Swaps in an antibody Fv against a DHHA1 domain-containing protein

The target was a DHHA1 domain-containing protein from Gammaproteobacteria.

Target sequence (residues written without a prefix): MKRRLVIGGHDVPVASLPYTLTSDAGHLMAQGETFAACYWDTPDGRVFSLRSADEGLDVSEIAKQYGGGGHRNASGFRVPFGHELTK

Starting Fv (heavy chain H: and light chain L:, each numbered sequentially): VH: QVQLQQSGTELVMPGASVKMSCKASGYTFTNFDMHWVKQRPGQGLEWIGSIYPGDGDTSHNEKFKGKATLTVDESSSTAYMQLSSLTSEDSAVYFCSRMLIGEDYLDYWGQGTSVTVSS VL: DIVLTQSPAILSVSPGERVSFSCRASQNIYDNLHWYQQRTNESPRLIIKYASSLASGIPSRFSGSGSGTDFTLSINSVESEDIADYYCQQGYGGPLTFGGGTKLELK

Predicted starting complex, target first:
Amino acid sequence: MKRRLVIGGHDVPVASLPYTLTSDAGHLMAQGETFAACYWDTPDGRVFSLRSADEGLDVSEIAKQYGGGGHRNASGFRVPFGHELTK
Amino acid sequence: QVQLQQSGTELVMPGASVKMSCKASGYTFTNFDMHWVKQRPGQGLEWIGSIYPGDGDTSHNEKFKGKATLTVDESSSTAYMQLSSLTSEDSAVYFCSRMLIGEDYLDYWGQGTSVTVSS
Amino acid sequence: DIVLTQSPAILSVSPGERVSFSCRASQNIYDNLHWYQQRTNESPRLIIKYASSLASGIPSRFSGSGSGTDFTLSINSVESEDIADYYCQQGYGGPLTFGGGTKLELK
């Protein structure tokens, strides 16, 4: 909720949140956007949860660009620390 | 406290359909995809497909398209799988299991539903 | 589809021995390889995620290693409760796939 990143070529709202909050926060943040992202860090890297409204983008196609996937309105991916999205 | 409670054993006739359930509790249902996995007696694990509870969108293993239909009732936190046109090849234990959106492993599994197709 | 090949099919060991399970992927999956334990008449249980990360509540005698296409699960001192089938799984590409499994039994 605090900043924006370019993910899959799209400038989108992004928030660092515990994974337990990502569904509600992500769907709210996605209103009026192509999609929104929430992320949290684990020992295995940074995990992104992507959410879109029905009028937004298919986030499964965005997630696939980073080796992830899911469903049209809810998808995600994980990047190792050191990746540009972990800056 | 996370629970995935599956419906009970099914004994069914060839050619019939069966619908089984997987009730989730102890977590936010829409943070996870629900997956279904088949295991025939004495054999390995085979992925059937998944569903996102928030919008009901599904993905299937090509082998199970037309065999398995996945649905969800978000208000009751329950996922369903219906198997159609049953044959002896469908006799198996069927597991539901959740996957946190963003991960690619199955962190919690239901106890399984046994289906036996009588011949 | 990404094929996971587990070997051997059966491991027979005495309590206290070290064992290793092999899983090979048909293409590079980086570290996206996970391991499950399934005891008789139970559901599978996650033990290792991302090749080497121990899942919550899993004893430290379990460990995982490997990347790319070759992965190993190890138990450094087998206990009777470890008697089970073990499966590797990937979700990196295409449909989720599992290896054929390795049965661990006591001699």

All structures, like every reported gain, loss or lack of change, are computational estimates rather than measurements.

Design 1 made H:D57L + L:D31E in the starting Fv, the initial parent, and was predicted to weaken binding greatly. In CDR-H2, H:Asp57 had hydrogen-bonded to the target loop at His71 and Arg72, while L:Asp31 in CDR-L1 had formed a salt bridge with Arg78. Leucine lacks a polar side chain and glutamate moves the charge outward, but the variant could not be placed reliably, so its contacts were unknown.

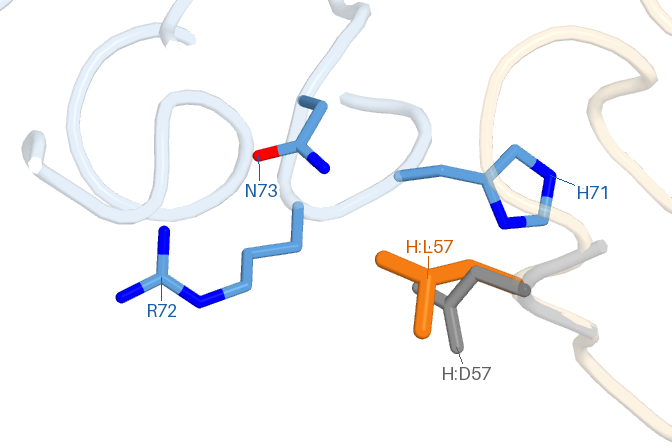
H:D57L laid onto the parent's pose, with the old side chain gray, the new one orange and target His71, Arg72 and Asn73 blue. The close-ups each come from a single predicted structure, whose polar contacts are dashed; some don't hold up in repeat predictions, and the text doesn't count them.

Design 2, H:D57P + H:S59N + H:G102A, gave a large predicted loss. H:Asp57 had bonded to His71 through its backbone, H:Ser59 had grazed the same histidine, and H:Gly102 in CDR-H3 had lain lightly against the target strands at Val47 and Gly76. No dependable pose emerged. Proline restricts the backbone and alanine needs more room than glycine, so either might have disturbed the fit.

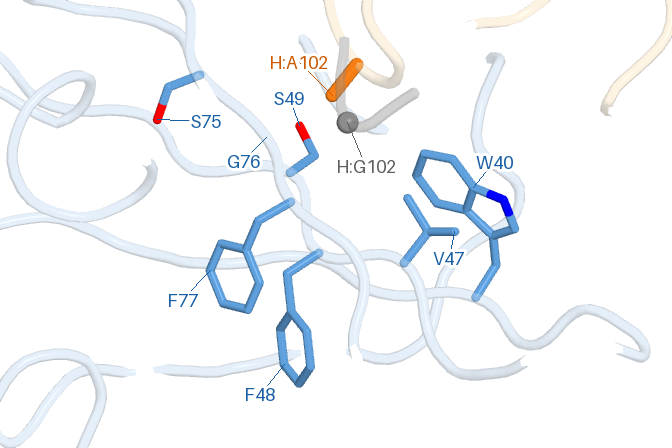
H:G102A with target Trp40, Val47, Phe48, Gly76 and Phe77.

Design 3, H:N31D + H:L100R + H:I101P, was expected to hurt. H:Asn31 in CDR-H1 had hydrogen-bonded to the helical backbone at Tyr19, Thr20 and Ser23. In CDR-H3, H:Leu100 had rested against Tyr19 and Trp40, and H:Ile101 against Ala74 and Ser75. The new arrangement was uncertain, though losing asparagine's hydrogen-bond donor or kinking the loop could have contributed.

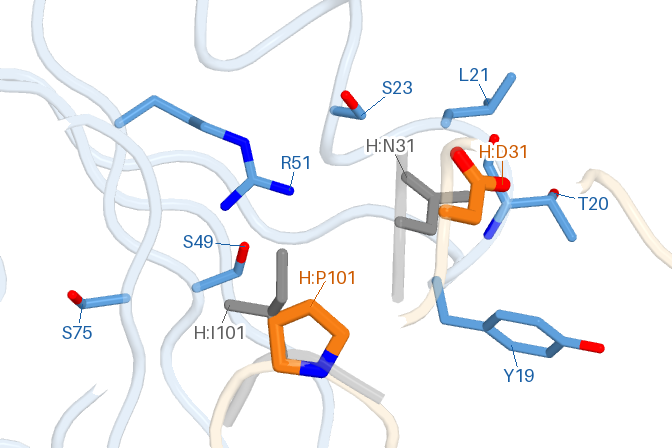
H:I101P and H:N31D with target Tyr19, Thr20, Ser23, Arg51 and Ser75.

For design 4, H:I101V + L:Y92F, the predicted effect was negative. Valine shortened the side chain that had met Ala74 and Ser75, and phenylalanine removed a hydroxyl from a CDR-L3 residue that had only brushed Gly67. Even these conservative swaps left the binding mode unresolved, and their effects could not be separated.

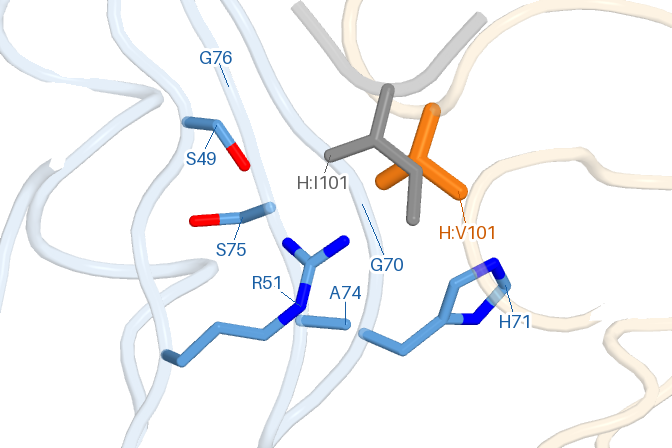
H:I101V with target Ser49, Arg51, Ala74 and Ser75.

Design 5, H:N31L + H:I101N + L:N32V, was predicted to be very damaging. Hydrocarbon side chains replaced the amides that had bonded to the Tyr19 helix and, from L:Asn32, to Arg78, while a polar group replaced the isoleucine against Ala74. That reversal of polarity plausibly mismatched the surface, although the model was too uncertain to show how.

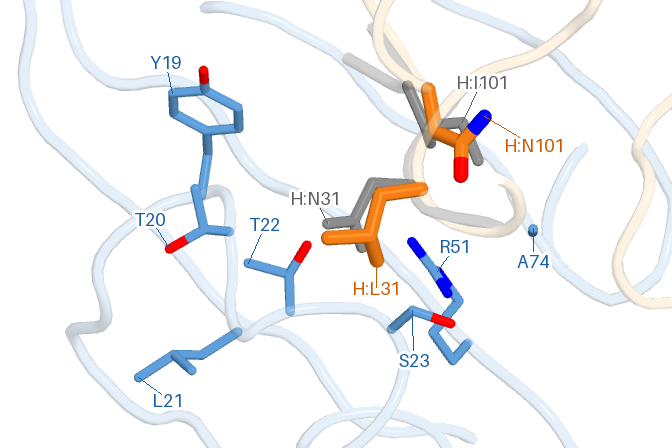
H:N31L and H:I101N overlaid on the parent's pose, with target Tyr19, Thr20, Ser23 and Ala74.

A large predicted loss also followed in design 6, H:D33E + H:I51R + H:D55Q. H:Asp33 and H:Ile51 had made only faint contact with His71, and H:Asp55 had hydrogen-bonded to Asn73. Every replacement was longer, which suggested crowding around this target loop, but there was no trustworthy pose to confirm it.

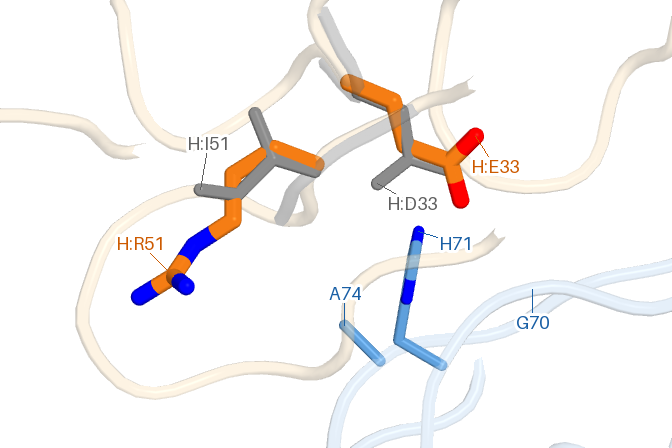
H:D33E and H:I51R overlaid on the parent's pose, with target Gly70, His71 and Ala74.

Design 7, H:Y52W + H:I101F + L:N32T, was expected to hurt badly. H:Tyr52 in CDR-H2 had hydrogen-bonded to His27 and Arg51 while leaning on His71 and Ala74. Tryptophan lacks its hydroxyl, phenylalanine added bulk nearby, and threonine may have been too short to reach Arg78. The variant had no well-defined placement.

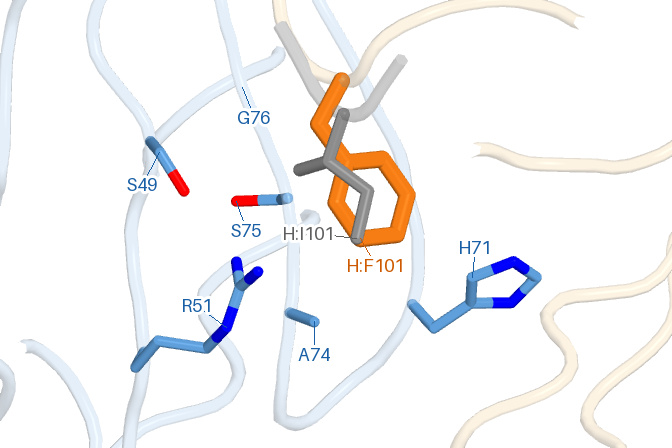
H:I101F with target Arg51, His71, Ala74 and Ser75.

With H:D33Q + H:L100W + L:Y50A, design 8 had a strongly negative predicted effect. L:Tyr50 in CDR-L2 had lain against Asp44 and Arg78, a surface that alanine could hardly cover. The other swaps removed a charge near His71 and enlarged the residue beside Tyr19 and Trp40. With the new geometry unsettled, no single swap could be blamed.

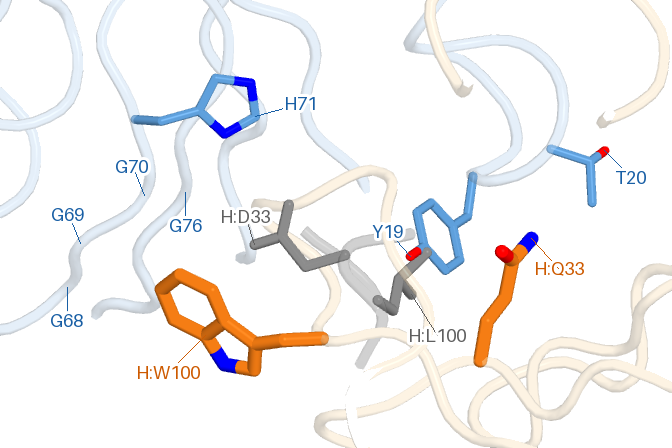
H:L100W and H:D33Q with target Tyr19, Thr20, Gly70 and His71.

Design 9, H:D57N + H:T58V + H:I101F, was predicted to weaken binding sharply. It removed the charge of H:Asp57 and the hydroxyl of H:Thr58, both beside His71, and again put a ring where isoleucine had met Ala74 and Ser75. Like the earlier designs that changed H:Asp57 or H:Ile101, it yielded no reliable complex.

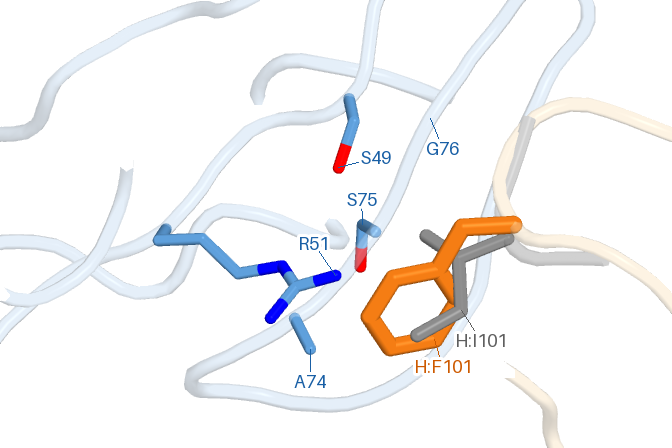
H:I101F laid onto the parent's pose, with target Ser49, Arg51, Ala74 and Ser75.

Design 10, H:N31D + H:S59W, brought a large predicted loss. Aspartate cannot donate hydrogen bonds to backbone carbonyls, as H:Asn31 may have done at the Tyr19 helix, and tryptophan may not have fitted where serine had skimmed His71. Both explanations remained inferences, since the new contacts could not be assigned.

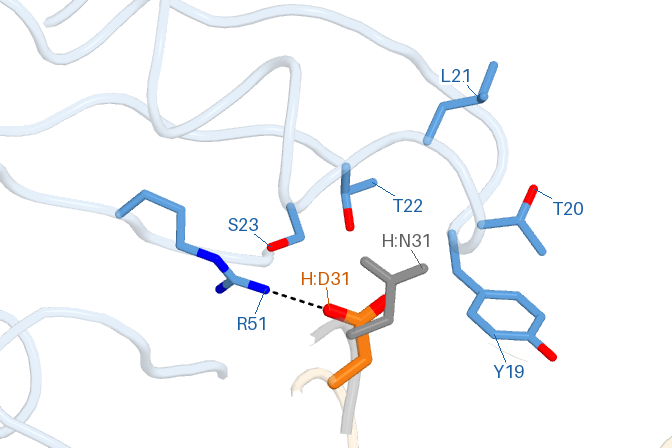
H:N31D with target Tyr19, Thr20, Ser23 and Arg51.

Design 11, H:L100R + L:N32K + L:S53I, was predicted to be tolerated, with no clear change, and the starting Fv remained the parent. H:Arg100 kept leucine's packing with Trp40 but not with Tyr19. L:Lys32 bonded to the Gly67 backbone in place of Arg78, and L:Ile53 pressed against Asp44 where serine had made a hydrogen bond. Elsewhere, H:Asn31 traded its bonds to Thr20 and Ser23 for Arg51, and His71 lost its bond with H:Ser50 but gained one with H:Asp57. These exchanges appeared to balance.

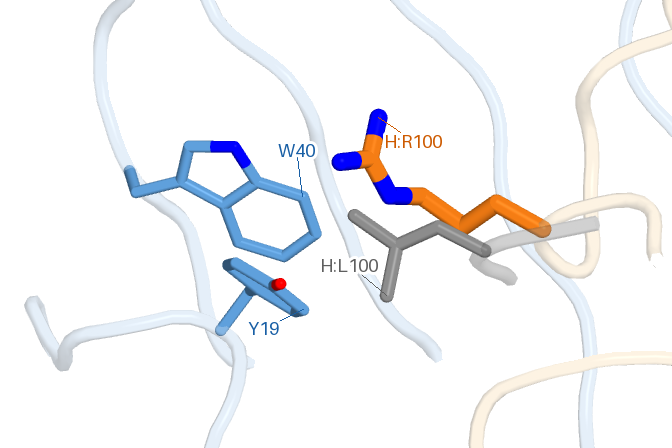
H:L100R with target Tyr19 and Trp40.

Design 12, H:S50D + L:G91L, was predicted to strengthen binding and became the parent. H:Asp50 in CDR-H2 hydrogen-bonded to His71 as serine had, and H:Asp57 gained a further bond to that residue. A carboxylate is a good partner for histidine, which might explain the gain. Position L:91 in CDR-L3 had no stable target contact before or after, but leucine could have helped indirectly by supporting the loops.

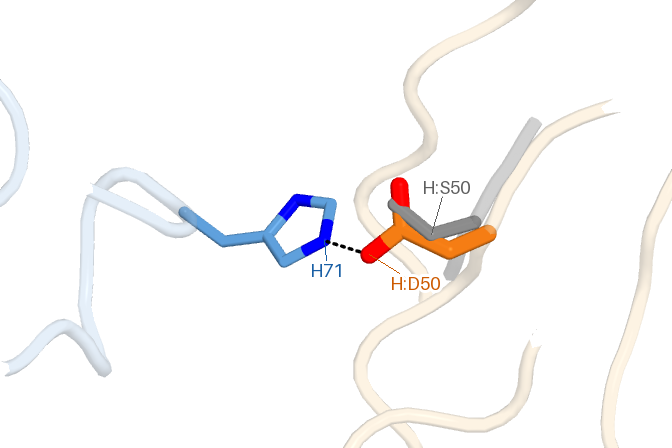
H:S50D with target His71.

Design 13, H:F32V + H:I51T + L:P95E, was expected to help and was carried forward. H:Val32 only grazed Tyr19, where phenylalanine had packed against it. H:Thr51 stayed at the edge of His71, and L:Glu95, like the proline, made no lasting target contact. H:Asn31 gained packing with Ser23, while the hydrogen bonds from H:Thr30 to Ser23 and from the H:Asp57 backbone to His71 disappeared. The contacts did not explain the improvement.

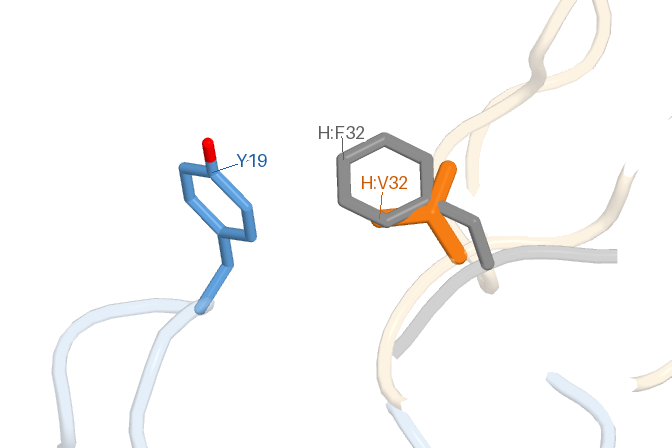
H:F32V with target Tyr19.

For design 14, H:D50S + H:Y105F + L:N32M, the predicted effect was about neutral, so design 13 stayed the parent. The restored H:Ser50 still bonded to His71, although H:Asp57 no longer did. L:Met32 exchanged asparagine's hydrogen bond to Arg78 for packing against Gly67, perhaps offsetting the lost bonds. Neither aromatic residue at H:105 engaged the target steadily.

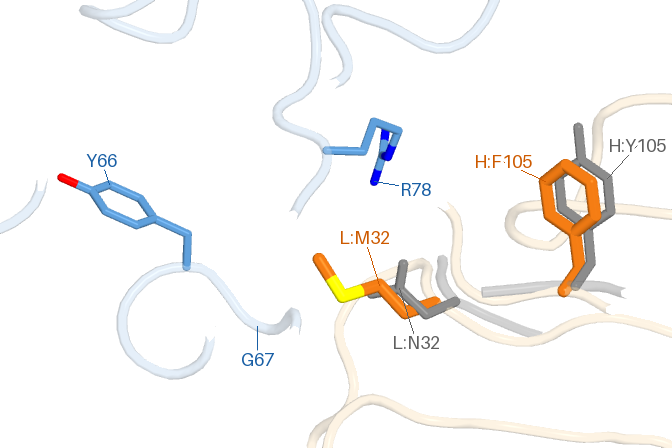
L:N32M and H:Y105F with target Tyr66, Gly67 and Arg78.

Design 15, H:T51I + H:G102S + L:S53R, was predicted to be highly damaging. Its pose was indeterminate, but isoleucine at H:51 had been accommodated near His71 in earlier parents, making the other swaps likelier causes. Serine added a side chain where H:Gly102 had approached the target strands, as alanine had in design 2. Arginine, despite its complementary charge, may have been too large to replace the bond from L:Ser53 to Asp44.

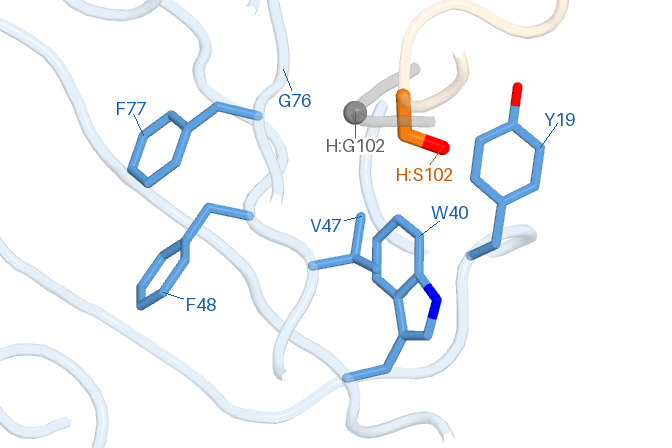
H:G102S with target Trp40, Val47, Phe48, Gly76 and Phe77.

Design 16, H:D33E + H:Y52M + H:S59T, produced a large predicted loss. In the parent, H:Tyr52 had hydrogen-bonded to Ser23, His27 and Arg51 and rested against His71 and Ala74. Methionine kept only the His71 packing. H:Asn31 also lost its packing with Ser23, and H:Asp57 its bond to His71. Because H:33 and H:59 remained marginal contacts, removal of the tyrosine seemed the likeliest cause, though it was not tested alone.

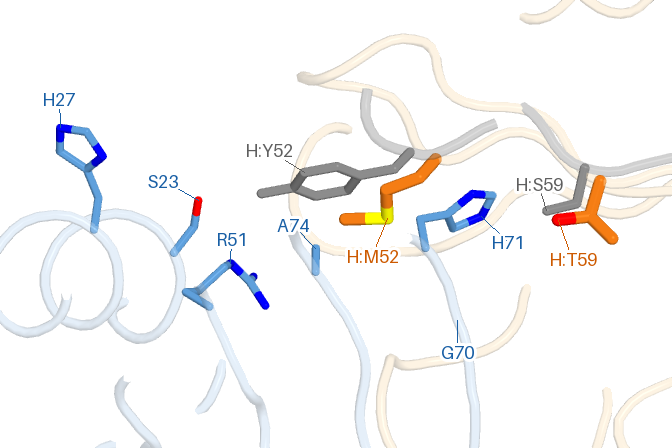
H:Y52M and H:S59T with target Ser23, His27, Arg51, His71 and Ala74.

Design 17, H:D50S + H:D104T + L:N32M, was predicted to be advantageous and replaced the parent. As in design 14, H:Ser50 kept a bond to His71, H:Asp57 lost its own, and L:Met32 settled against Gly67 instead of bonding to Arg78. H:Thr104 in CDR-H3 now brushed Gly67 and Gly68, where aspartate had made no stable contact, and H:Gly102 gained a backbone-to-backbone hydrogen bond with Arg78. Design 14 differed only in carrying H:Y105F instead of H:D104T. That pointed to the threonine, perhaps through a shift of the loop, although a cost from H:Y105F could not be excluded.

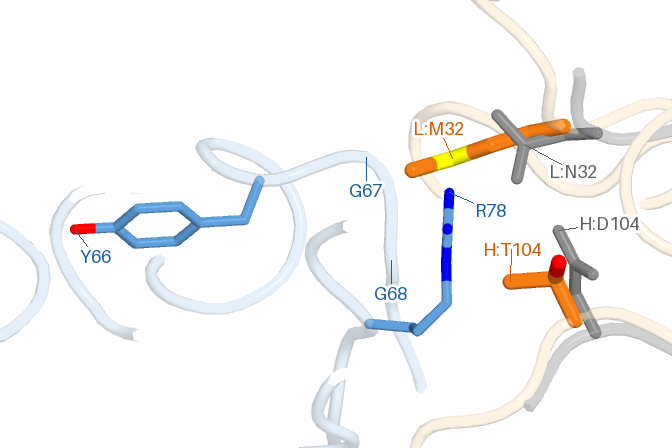
L:N32M and H:D104T with target Tyr66, Gly67, Gly68 and Arg78.

Design 17 was the best overall, with a large predicted gain over the starting Fv. It carried H:F32V + H:I51T + H:D104T + L:N32M + L:G91L + L:P95E, with H:50 back at its original serine.

Final sequence: VH: QVQLQQSGTELVMPGASVKMSCKASGYTFTNVDMHWVKQRPGQGLEWIGSTYPGDGDTSHNEKFKGKATLTVDESSSTAYMQLSSLTSEDSAVYFCSRMLIGETYLDYWGQGTSVTVSS VL: DIVLTQSPAILSVSPGERVSFSCRASQNIYDMLHWYQQRTNESPRLIIKYASSLASGIPSRFSGSGSGTDFTLSINSVESEDIADYYCQQLYGGELTFGGGTKLELK

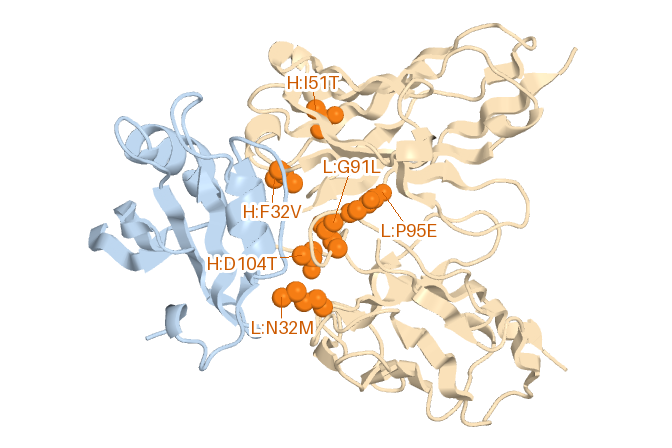
The whole final complex, with the target pale blue, the binder pale orange and side chains that differ from the start as orange spheres.

On the heavy chain, the predictions favored a tyrosine at H:52, able both to pack against His71 and Ala74 and to hydrogen-bond with Ser23 and His27. Around it, they favored a small hydrogen-bonding residue at H:50 and aspartate at H:57 beside His71, with asparagine at H:31 for the Thr20 backbone. In CDR-H3, the preferred arrangement put aliphatic H:Leu100 on Tyr19, H:Ile101 on Ala74 and Ser75, and H:Glu103 on Val47. Glycine at H:102 paired its backbone with Arg78, and a small, neutral threonine occupied H:104.

On the light chain, the predictions favored complementary charges, L:Asp31 for Arg78 and framework L:Lys49 for Asp44. The L:Tyr50 ring lay against both target residues, L:Ser53 bonded to Asp44, and L:Met32 and L:Tyr92 covered Gly67.

The predictions disfavored designs that replaced H:Asn31, H:Tyr52, H:Asp57 or H:Ile101, added a side chain at H:102, or enlarged H:33 or H:59 beside the His71 loop, although those swaps always came with others. There was more freedom at H:50 and L:32, and the predicted gains came from designs that kept the central residues and adjusted their surroundings.